# Redesigning a minibinder for a Streptomyces tetratricopeptide repeat protein

The target is a tetratricopeptide repeat protein from Streptomyces, or possibly one domain of it.

Target sequence: MELQGLLNLNRWLYEAAHERFVAADAIYGAIGPDQEGAHDLPRAHALSQRHQGRALRGMGRLEESRGLLEAAVDFFAEQGEPYNQARALTDLAETLHDAGDNAEALTRIAAAERLLTPTAIPHLGYLAALRLRCEVAR

Starting binder: SKKERLESALERLGEAIDIFVDSDYDDDDLDFILEEILKSLDSVAEKFPDEKLSKIVKKLKKKVEKELAKNDDDDDDDD

Backbone model:
Amino acid sequence: MELQGLLNLNRWLYEAAHERFVAADAIYGAIGPDQEGAHDLPRAHALSQRHQGRALRGMGRLEESRGLLEAAVDFFAEQGEPYNQARALTDLAETLHDAGDNAEALTRIAAAERLLTPTAIPHLGYLAALRLRCEVAR
Amino acid sequence: SKKERLESALERLGEAIDIFVDSDYDDDDLDFILEEILKSLDSVAEKFPDEKLSKIVKKLKKKVEKELAKNDDDDDDDD
Repeated sequence: MELQGLLNLNRWLYEAAHERFVAADAIYGAIGPDQEGAHDLPRAHALSQRHQGRALRGMGRLEESRGLLEAAVDFFAEQGEPYNQARALTDLAETLHDAGDNAEALTRIAAAERLLTPTAIPHLGYLAALRLRCEVAR
Repeated sequence: SKKERLESALERLGEAIDIFVDSDYDDDDLDFILEEILKSLDSVAEKFPDEKLSKIVKKLKKKVEKELAKNDDDDDDDD
């Protein structure tokens, strides 16, 4: 496999991951309201949006990533799911940082930190590292 | 100032590192987080060569590298 082929394989993995989550979303939308588990579909959709957002960031499609991640943040905020909201905010901050919007990323990091103290210590460490990256870059 | 923000961010990171060391997590996610911390610390040293910041970075890197060595099966030390 040529060097160019290795670079294409990495992009292919992100594209395949994105397509897989889009397909899962379509299946969730086809499930009827009277089927078992249908009440969990909006949450499953929001989790899929998080993963799609991460894949889109890996592909450099930063504006699309941001849109999906903002929707996931709003969903988990509305549901009162602070851990999932903080994870979505973290993913959003990563996308904002990659886009060069480091002040905006720091806002989301602060919001995620507020949601997680003191219950999610490994993730707080990740946010501290991301905060440092954003402060260096801005 | 930017130096003060970097110092504050480094202090917050140091608190998190100390918790990881004390908590003795055996988790693949922890190794990933520790490696991301190292990348962030290196970025500070490269872009802001300040004596105080460099001392803080060196201290924190030593802690993280020691914790990563515990989690790796890489024992390069002679018996």

All structures and changes in binding here are computed predictions, not measurements.

## Candidate 1

The first swaps in the binder are arginine 5 to tyrosine and serine 40 to glutamate. Arg5 rests against the target's Glu135, while Ser40 hydrogen-bonds to the backbone of its Ala129 and touches its Leu132 and Arg133.

This candidate is predicted to bind much more weakly, so the starting design remains the incumbent. The binder docks differently, with Tyr5 at the target's Leu3 and Glu40 at its Leu9. Glutamate may be too large and charged for serine's snug site, though neither swap is isolated.

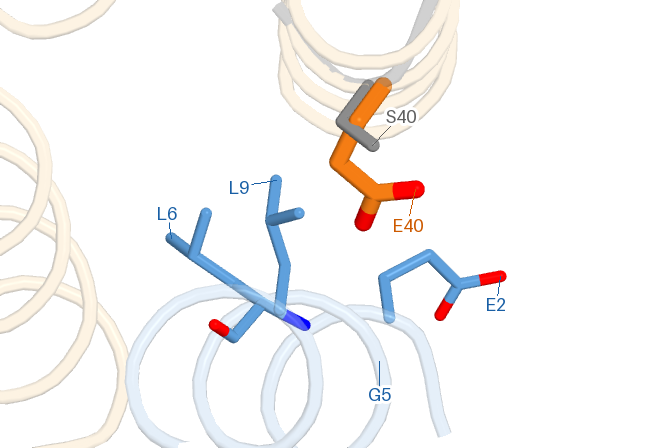
Serine 40 to glutamate near target Leu6 and Leu9, with the old binder overlaid on the new pose, the old side chain gray, the new one orange and target residues blue. Each close-up shows one of several predicted models, with close polar atoms joined by dashes; the discussion ignores those that don't recur across predictions.

## Candidate 2

Next come arginine 12 to histidine and phenylalanine 20 to tryptophan. Arg12 forms a salt bridge with the target's Glu113, and Phe20 covers its Ile121, Pro122 and Gly125.

The pair is predicted to bind more weakly. His12 hydrogen-bonds to Glu113, but Trp20 keeps only Pro122, and the binder's Leu13, Ile19 and Lys47 each lose a contact. The larger ring may disturb the surrounding fit.

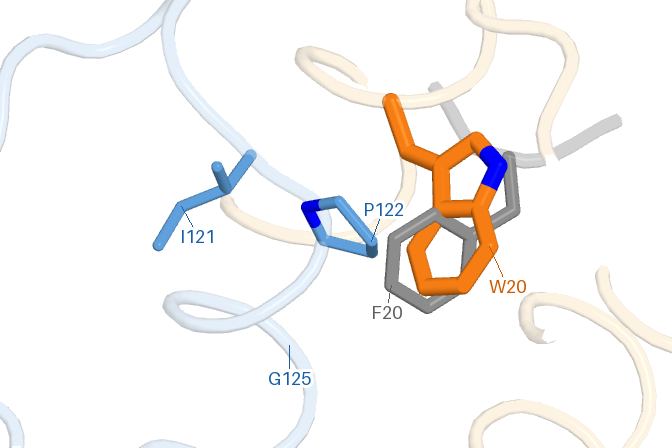
Phenylalanine 20 to tryptophan, with target Ile121, Pro122 and Gly125.

## Candidate 3

This candidate changes alanine 9 to glycine, phenylalanine 20 to isoleucine, valine 44 to tryptophan and phenylalanine 48 to isoleucine. Ala9 and Val44 meet the target's Leu132, Phe20 its Ile121 patch, and Phe48 its Val136.

Predicted binding is far weaker. Trp44 reaches Leu132 and Arg133, but the other three make little or no contact, and the binder shifts, losing its Lys2 hydrogen bonds. Crowding by tryptophan and a helix loosened by glycine are both plausible causes.

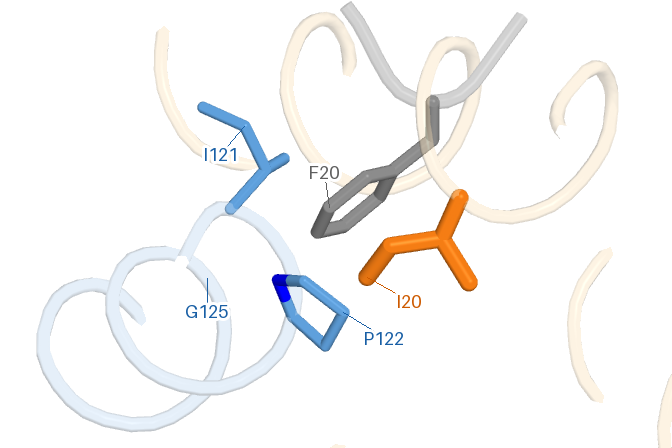
Phenylalanine 20 to isoleucine, with target Ile121, Pro122 and Gly125.

## Candidate 4

The swaps are arginine 5 to glutamine, beside the target's Glu135 and Arg138, and valine 44 to threonine, against its Leu132.

The result is predicted to bind more weakly. Gln5 only grazes its neighbors, and Thr44 touches the target's Val136 instead of Leu132. Threonine has valine's shape but carries a hydroxyl, which may suit this oily surface poorly.

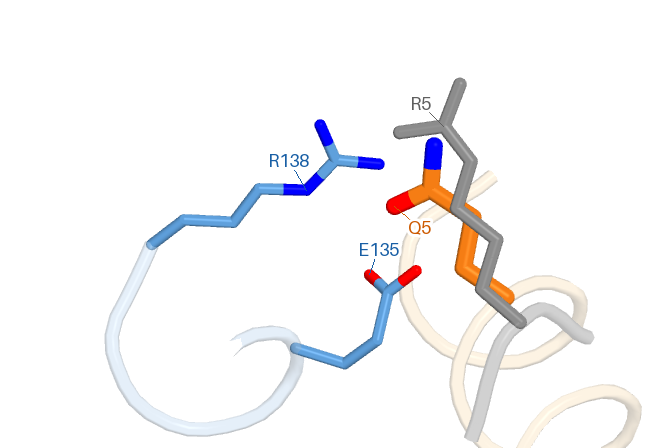
Arginine 5 to glutamine, with target Glu135 and Arg138.

## Candidate 5

Here we try alanine 9 to valine and lysine 47 to valine. The old residues touch the target's Leu132 and Val136, respectively.

Binding is predicted to weaken. Both contacts survive and Val9 adds the target's Arg131, but the binder's Phe48 leaves Val136. Valine favors helices less than either original residue, which could outweigh the added contact.

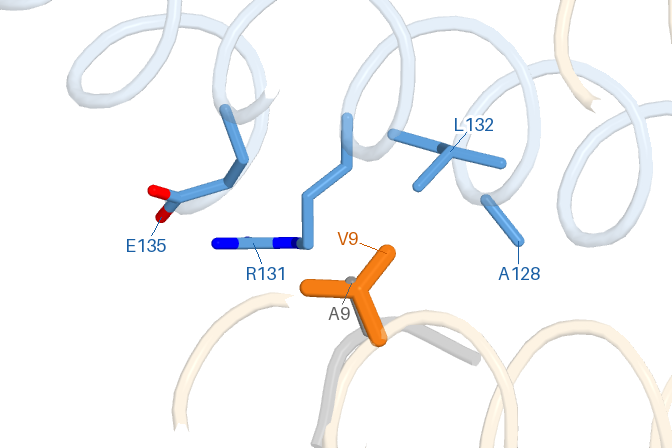
Alanine 9 to valine, with target Arg131, Leu132 and Glu135.

## Candidate 6

This one pairs arginine 12 to glutamine with isoleucine 19 to leucine. Arg12 bridges to the target's Glu113 but also lies near its positive Arg131, while Ile19 touches its Ile121.

Predicted binding is about the same, and the incumbent stays. Gln12 hydrogen-bonds to Arg131, and Leu19 keeps Ile121. Losing an attraction and a repulsion together may roughly cancel out.

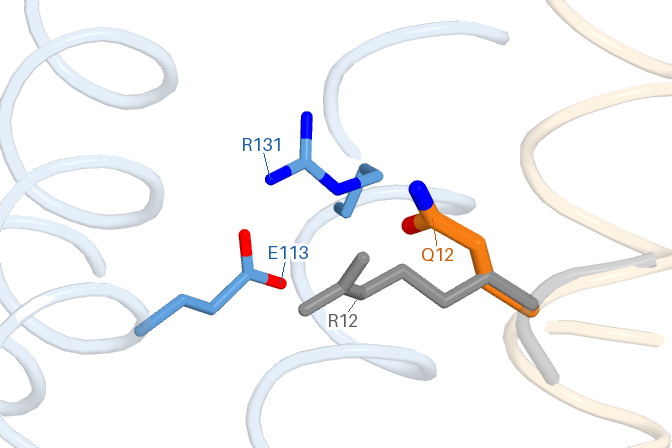
Arginine 12 to glutamine, with target Glu113 and Arg131.

## Candidate 7

Now the swaps are tyrosine 25 to histidine and serine 43 to glutamate. Tyr25, in a loop, leans on the target's Pro122, and Ser43 just brushes its Val136.

This candidate is predicted to bind more tightly and becomes the incumbent. His25 keeps Pro122, joined by the binder's Asp27, and Glu43 lies against Val136, though the binder's Ile19 and Phe20 lose the target's Ile121. Glutamate's longer reach and stronger helix preference may help, but the credit cannot be divided.

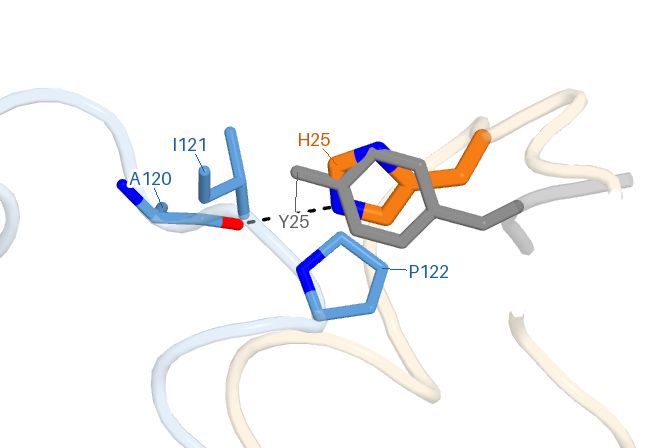
Tyrosine 25 to histidine near target Ile121 and Pro122, with the old binder overlaid on the new pose.

## Candidate 8

Four swaps arrive together: arginine 5 to histidine, leucine 13 to arginine, alanine 16 to isoleucine and glutamate 36 to glutamine. Arg5 pairs with the target's Glu135, Leu13 covers its Ala128 and Ala129, Ala16 skims its Gly125, and Glu36 meets its Tyr126.

The combination is predicted to bind much more weakly. The binder relocates, placing Arg13 and Ile16 around the target's Asn10 and Leu13. The original surface of alanines and glycine probably cannot accommodate a buried charge and extra bulk.

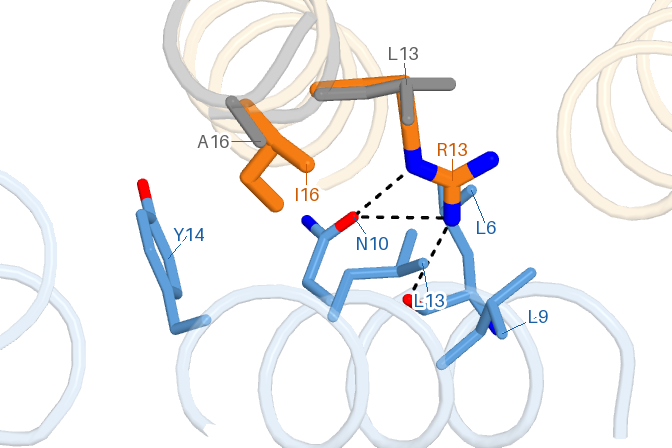
Leucine 13 to arginine and alanine 16 to isoleucine near target Leu9, Asn10, Leu13 and Tyr14, with the old binder overlaid on the new pose.

## Candidate 9

This candidate takes leucine 6 to glutamine, leucine 13 to aspartate, phenylalanine 20 to glutamine and glutamate 43 to aspartate. Leu6 and Glu43 touch the target's Val136, Leu13 its Ala128 and Ala129, and Phe20 its Pro122 and Gly125.

Far weaker binding is predicted, and the binder cannot be placed reliably. With no trustworthy contacts to inspect, a likely explanation is that three hydrophobic residues turn polar at once, including a charge that would be costly to bury at position 13.

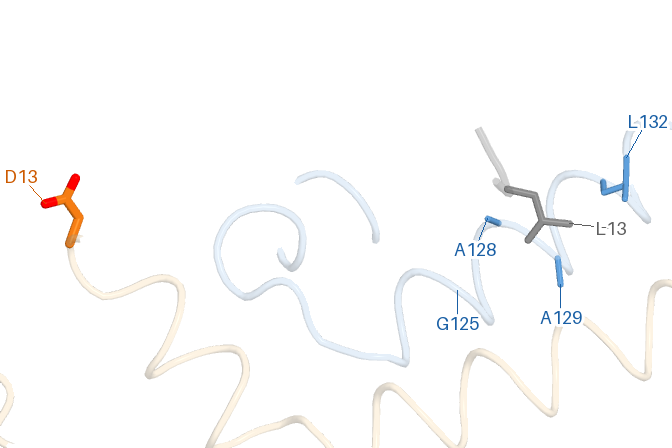
Leucine 13 to aspartate, overlaid on the earlier pose, with target Ala128, Ala129 and Leu132.

## Candidate 10

Next are isoleucine 19 to lysine and isoleucine 33 to valine. Ile19 touches the target's Ala120, and Ile33 its Pro122, Gly125 and Tyr126.

The pair is predicted to bind more tightly, making it the new incumbent. Val33 keeps all three partners, while Lys19 and the binder's Phe20 meet the target's Ile121. The binder's Ser40 loses its hydrogen bond but gains the target's Leu132. The smaller valine may let the helices settle more comfortably.

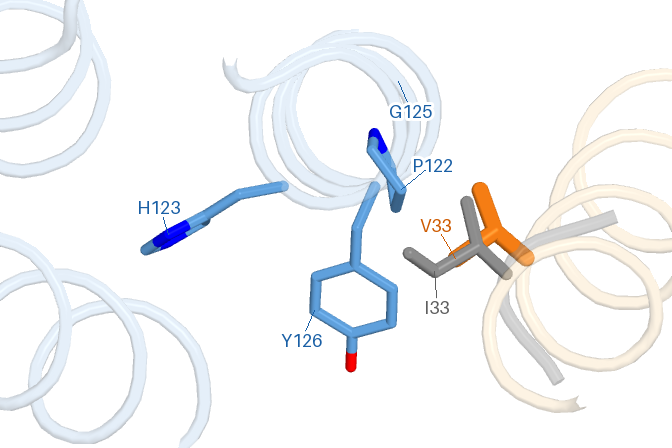
Isoleucine 33 to valine, with target Pro122, Gly125 and Tyr126.

## Candidate 11

The swaps are leucine 6 to valine, phenylalanine 20 to leucine, aspartate 29 to isoleucine and serine 40 to alanine. Leu6 meets the target's Glu135 and Val136, Phe20 its Ile121, Pro122 and Gly125, and Ser40 its Ala129, Leu132 and Arg133. Asp29 grazes its Pro122.

Predicted binding tightens, and all four are carried forward. Val6 keeps both partners, Leu20 holds Ile121, Ile29 rests on Pro122, and Ala40 sits against Ala129 and Arg133. Compact nonpolar side chains seem to suit this face, and alanine spares position 40 a possibly unpaired hydroxyl, but no swap is isolated.

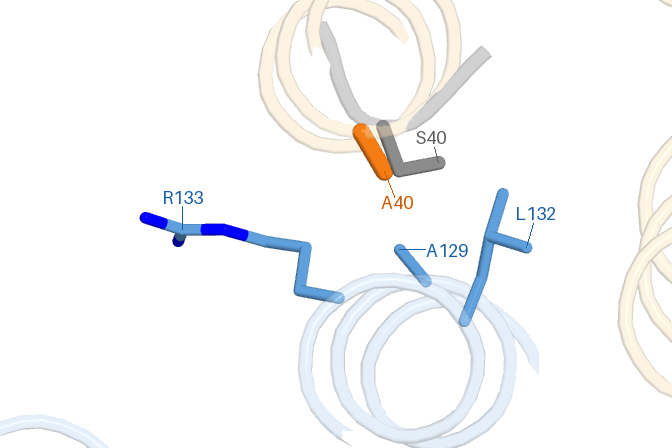
Serine 40 to alanine, with target Ala129, Leu132 and Arg133.

## Candidate 12

Here the changes are isoleucine 37 to methionine and glutamate 51 to lysine. Ile37 lightly touches the target's Gly125 and Ala129, while Glu51 has no lasting partner.

Predicted binding is essentially unchanged, so the incumbent stands. Met37 settles against Gly125, and Lys51 stays off the target. Both positions may be too peripheral to matter much.

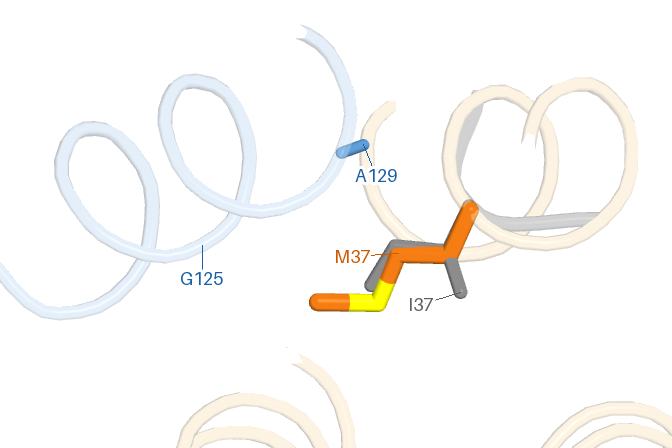
Isoleucine 37 to methionine, with target Gly125 and Ala129.

## Candidate 13

This candidate combines leucine 20 to phenylalanine, at the target's Ile121, with glutamate 36 to tyrosine, at its Tyr126.

It is predicted to bind about as tightly and is not kept. Phe20 regains the target's Pro122, and Tyr36 spreads across its Tyr126, Ala129, Leu130 and Arg133, hydrogen-bonding to the last. The binder's Lys39 now lies near Arg133, and that repulsion may offset the gains.

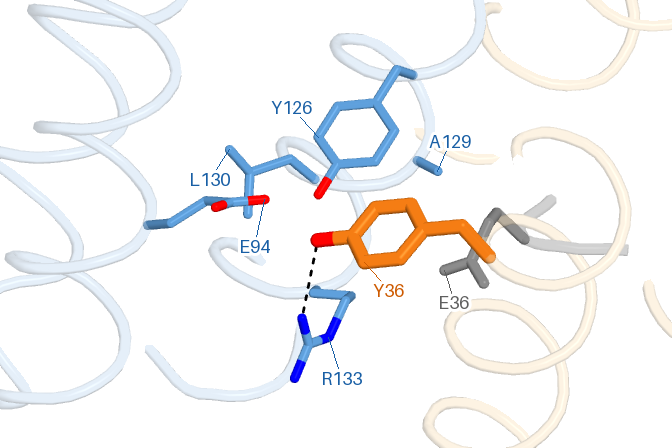
Glutamate 36 to tyrosine, with target Tyr126, Ala129, Leu130 and Arg133.

## Candidate 14

Now we try isoleucine 29 to proline and glutamate 36 to methionine. Ile29 touches the target's Pro122, and Glu36 its Tyr126.

The prediction shows no clear change in binding, and the incumbent stays. Pro29 loses its contact, while Met36 adds the target's Leu130 and Arg133. The effects may balance, or both may be small.

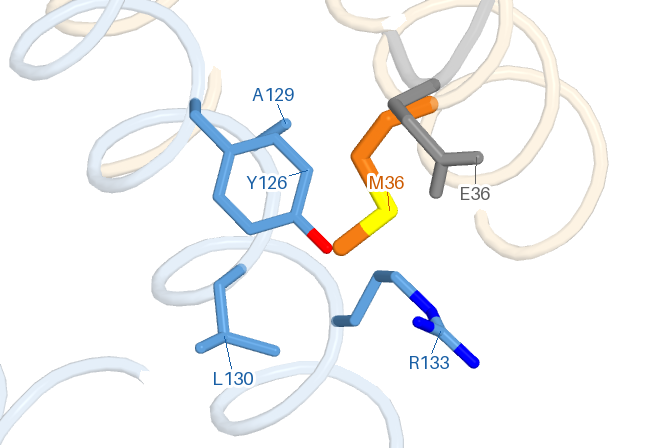
Glutamate 36 to methionine, with target Tyr126, Leu130 and Arg133.

## Candidate 15

The swaps are leucine 13 to serine, over the target's Ala128 and Ala129, and phenylalanine 32 to tyrosine, against its Tyr126.

Predicted binding holds level, leaving the incumbent in place. Tyr32 keeps Tyr126, but Ser13 hardly reaches the target, and the contacts do not explain why this costs so little. Position 13 may tolerate a small neutral residue better than a charged one.

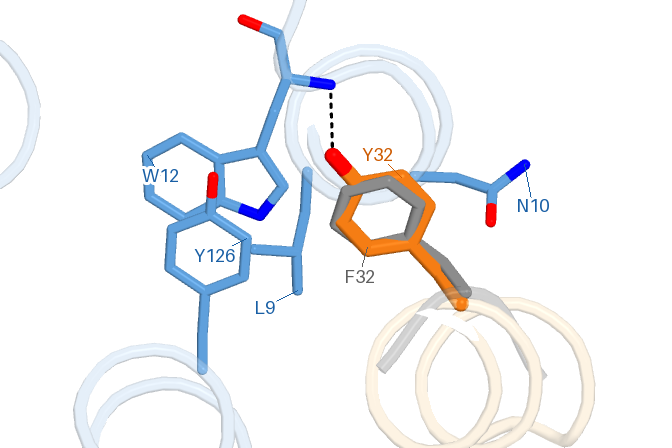
Phenylalanine 32 to tyrosine near target Trp12 and Tyr126, with the old binder overlaid on the new pose.

## Candidate 16

This one takes leucine 10 to phenylalanine and leucine 41 to phenylalanine. Leu10 presses against the target's Leu132, which Leu41 only brushes.

The candidate is predicted to bind more weakly. Phe10 keeps Leu132, and Phe41 has no stable target contact. The two rings may crowd the space between the binder's own helices.

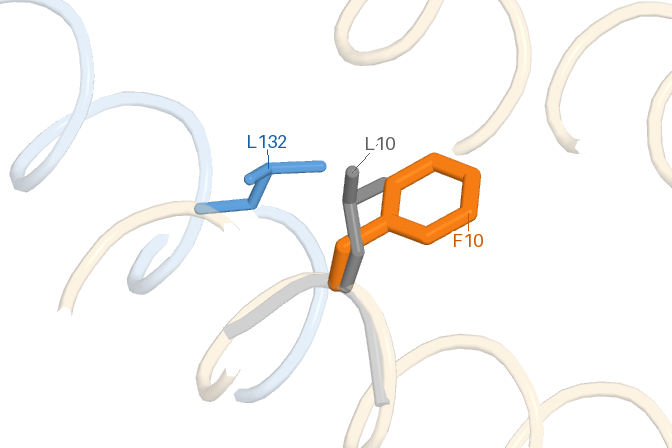
Leucine 10 to phenylalanine, with target Leu132.

## Candidate 17

Glutamate 36 to methionine returns, alongside glutamate 43 to glutamine. Glu36 touches the target's Tyr126, and Glu43 now forms a salt bridge with its Arg133.

Binding is predicted to stay about the same, and neither swap is kept. Met36 retains Tyr126, while Gln43 loses the bridge. Water may already screen that charge pair, limiting its value.

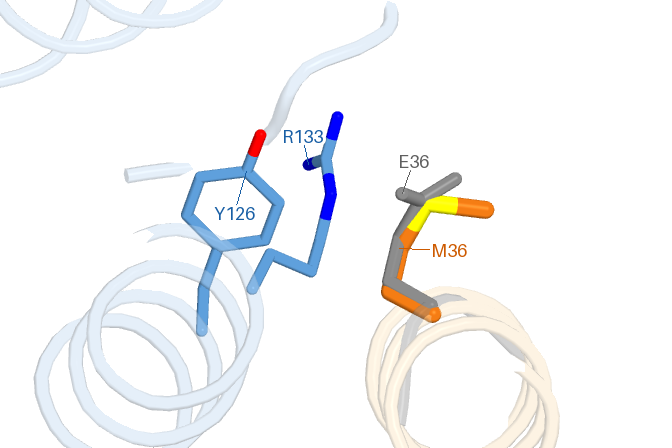
Glutamate 36 to methionine, with target Tyr126 and Arg133.

## Candidate 18

Here the swaps are arginine 5 to alanine and lysine 19 to alanine. Arg5 bridges to the target's Glu135 near its positive Arg138, and Lys19 skims its Ile121.

Predicted binding is about equal, so the incumbent holds. Ala19 touches Ile121, and Ala5 scarcely reaches Glu135. As at position 12, arginine's attraction and repulsion may cancel.

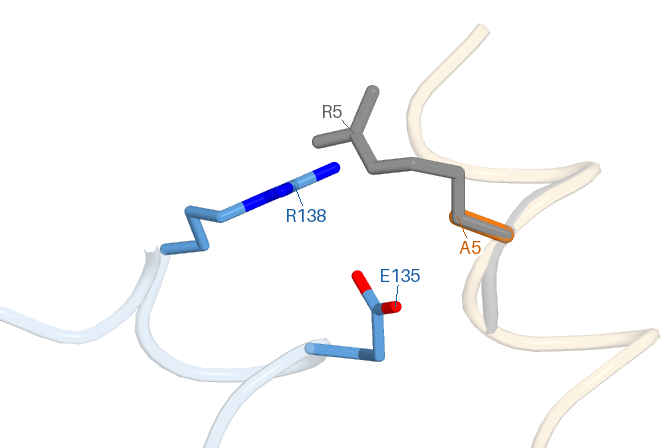
Arginine 5 to alanine near target Glu135 and Arg138, with the old binder overlaid on the new pose.

## What this target wants

The best design is candidate 11, which also carries the swaps from candidates 7 and 10. It is predicted to bind much more tightly than the starting binder, with a confidently modelled interface.

Final binder: SKKERVESALERLGEAIDKLVDSDHDDDILDFVLEEILKALDEVAEKFPDEKLSKIVKKLKKKVEKELAKNDDDDDDDD

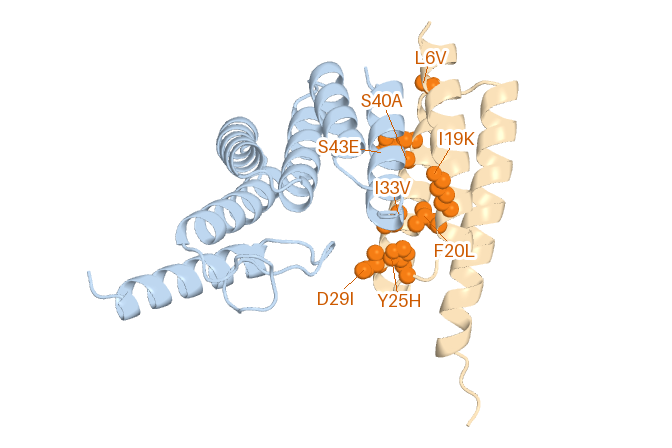
The final complex, with the target pale blue, the binder pale orange and side chains that differ from the start as orange spheres.

The predictions favor two helices presenting compact, nonpolar side chains to the target's stretch from Ile121 to Val136. The binder's Val6, Ala9, Leu10 and Val44 gather around the target's Leu132 and Val136, while its Leu13 and Ala40 face the target's Ala129. At the other end, the binder's Leu20, His25, Ile29 and Val33 cover the target's Ile121 and Pro122, and its aromatic Phe32 meets the target's Tyr126.

The edges look more forgiving. The binder's Lys2 hydrogen-bonds to the target's backbone, and its Arg5, Arg12 and Glu43 form salt bridges, yet each bridge can go with little predicted cost. Position 36 accepts glutamate, methionine or tyrosine.

Because the swaps come in groups, the warnings are inferences. The predictions favor avoiding charge at binder positions 13 and 40, large rings at 10, 41 and 44, tryptophan at 20, and polar replacements for several hydrophobic residues at once.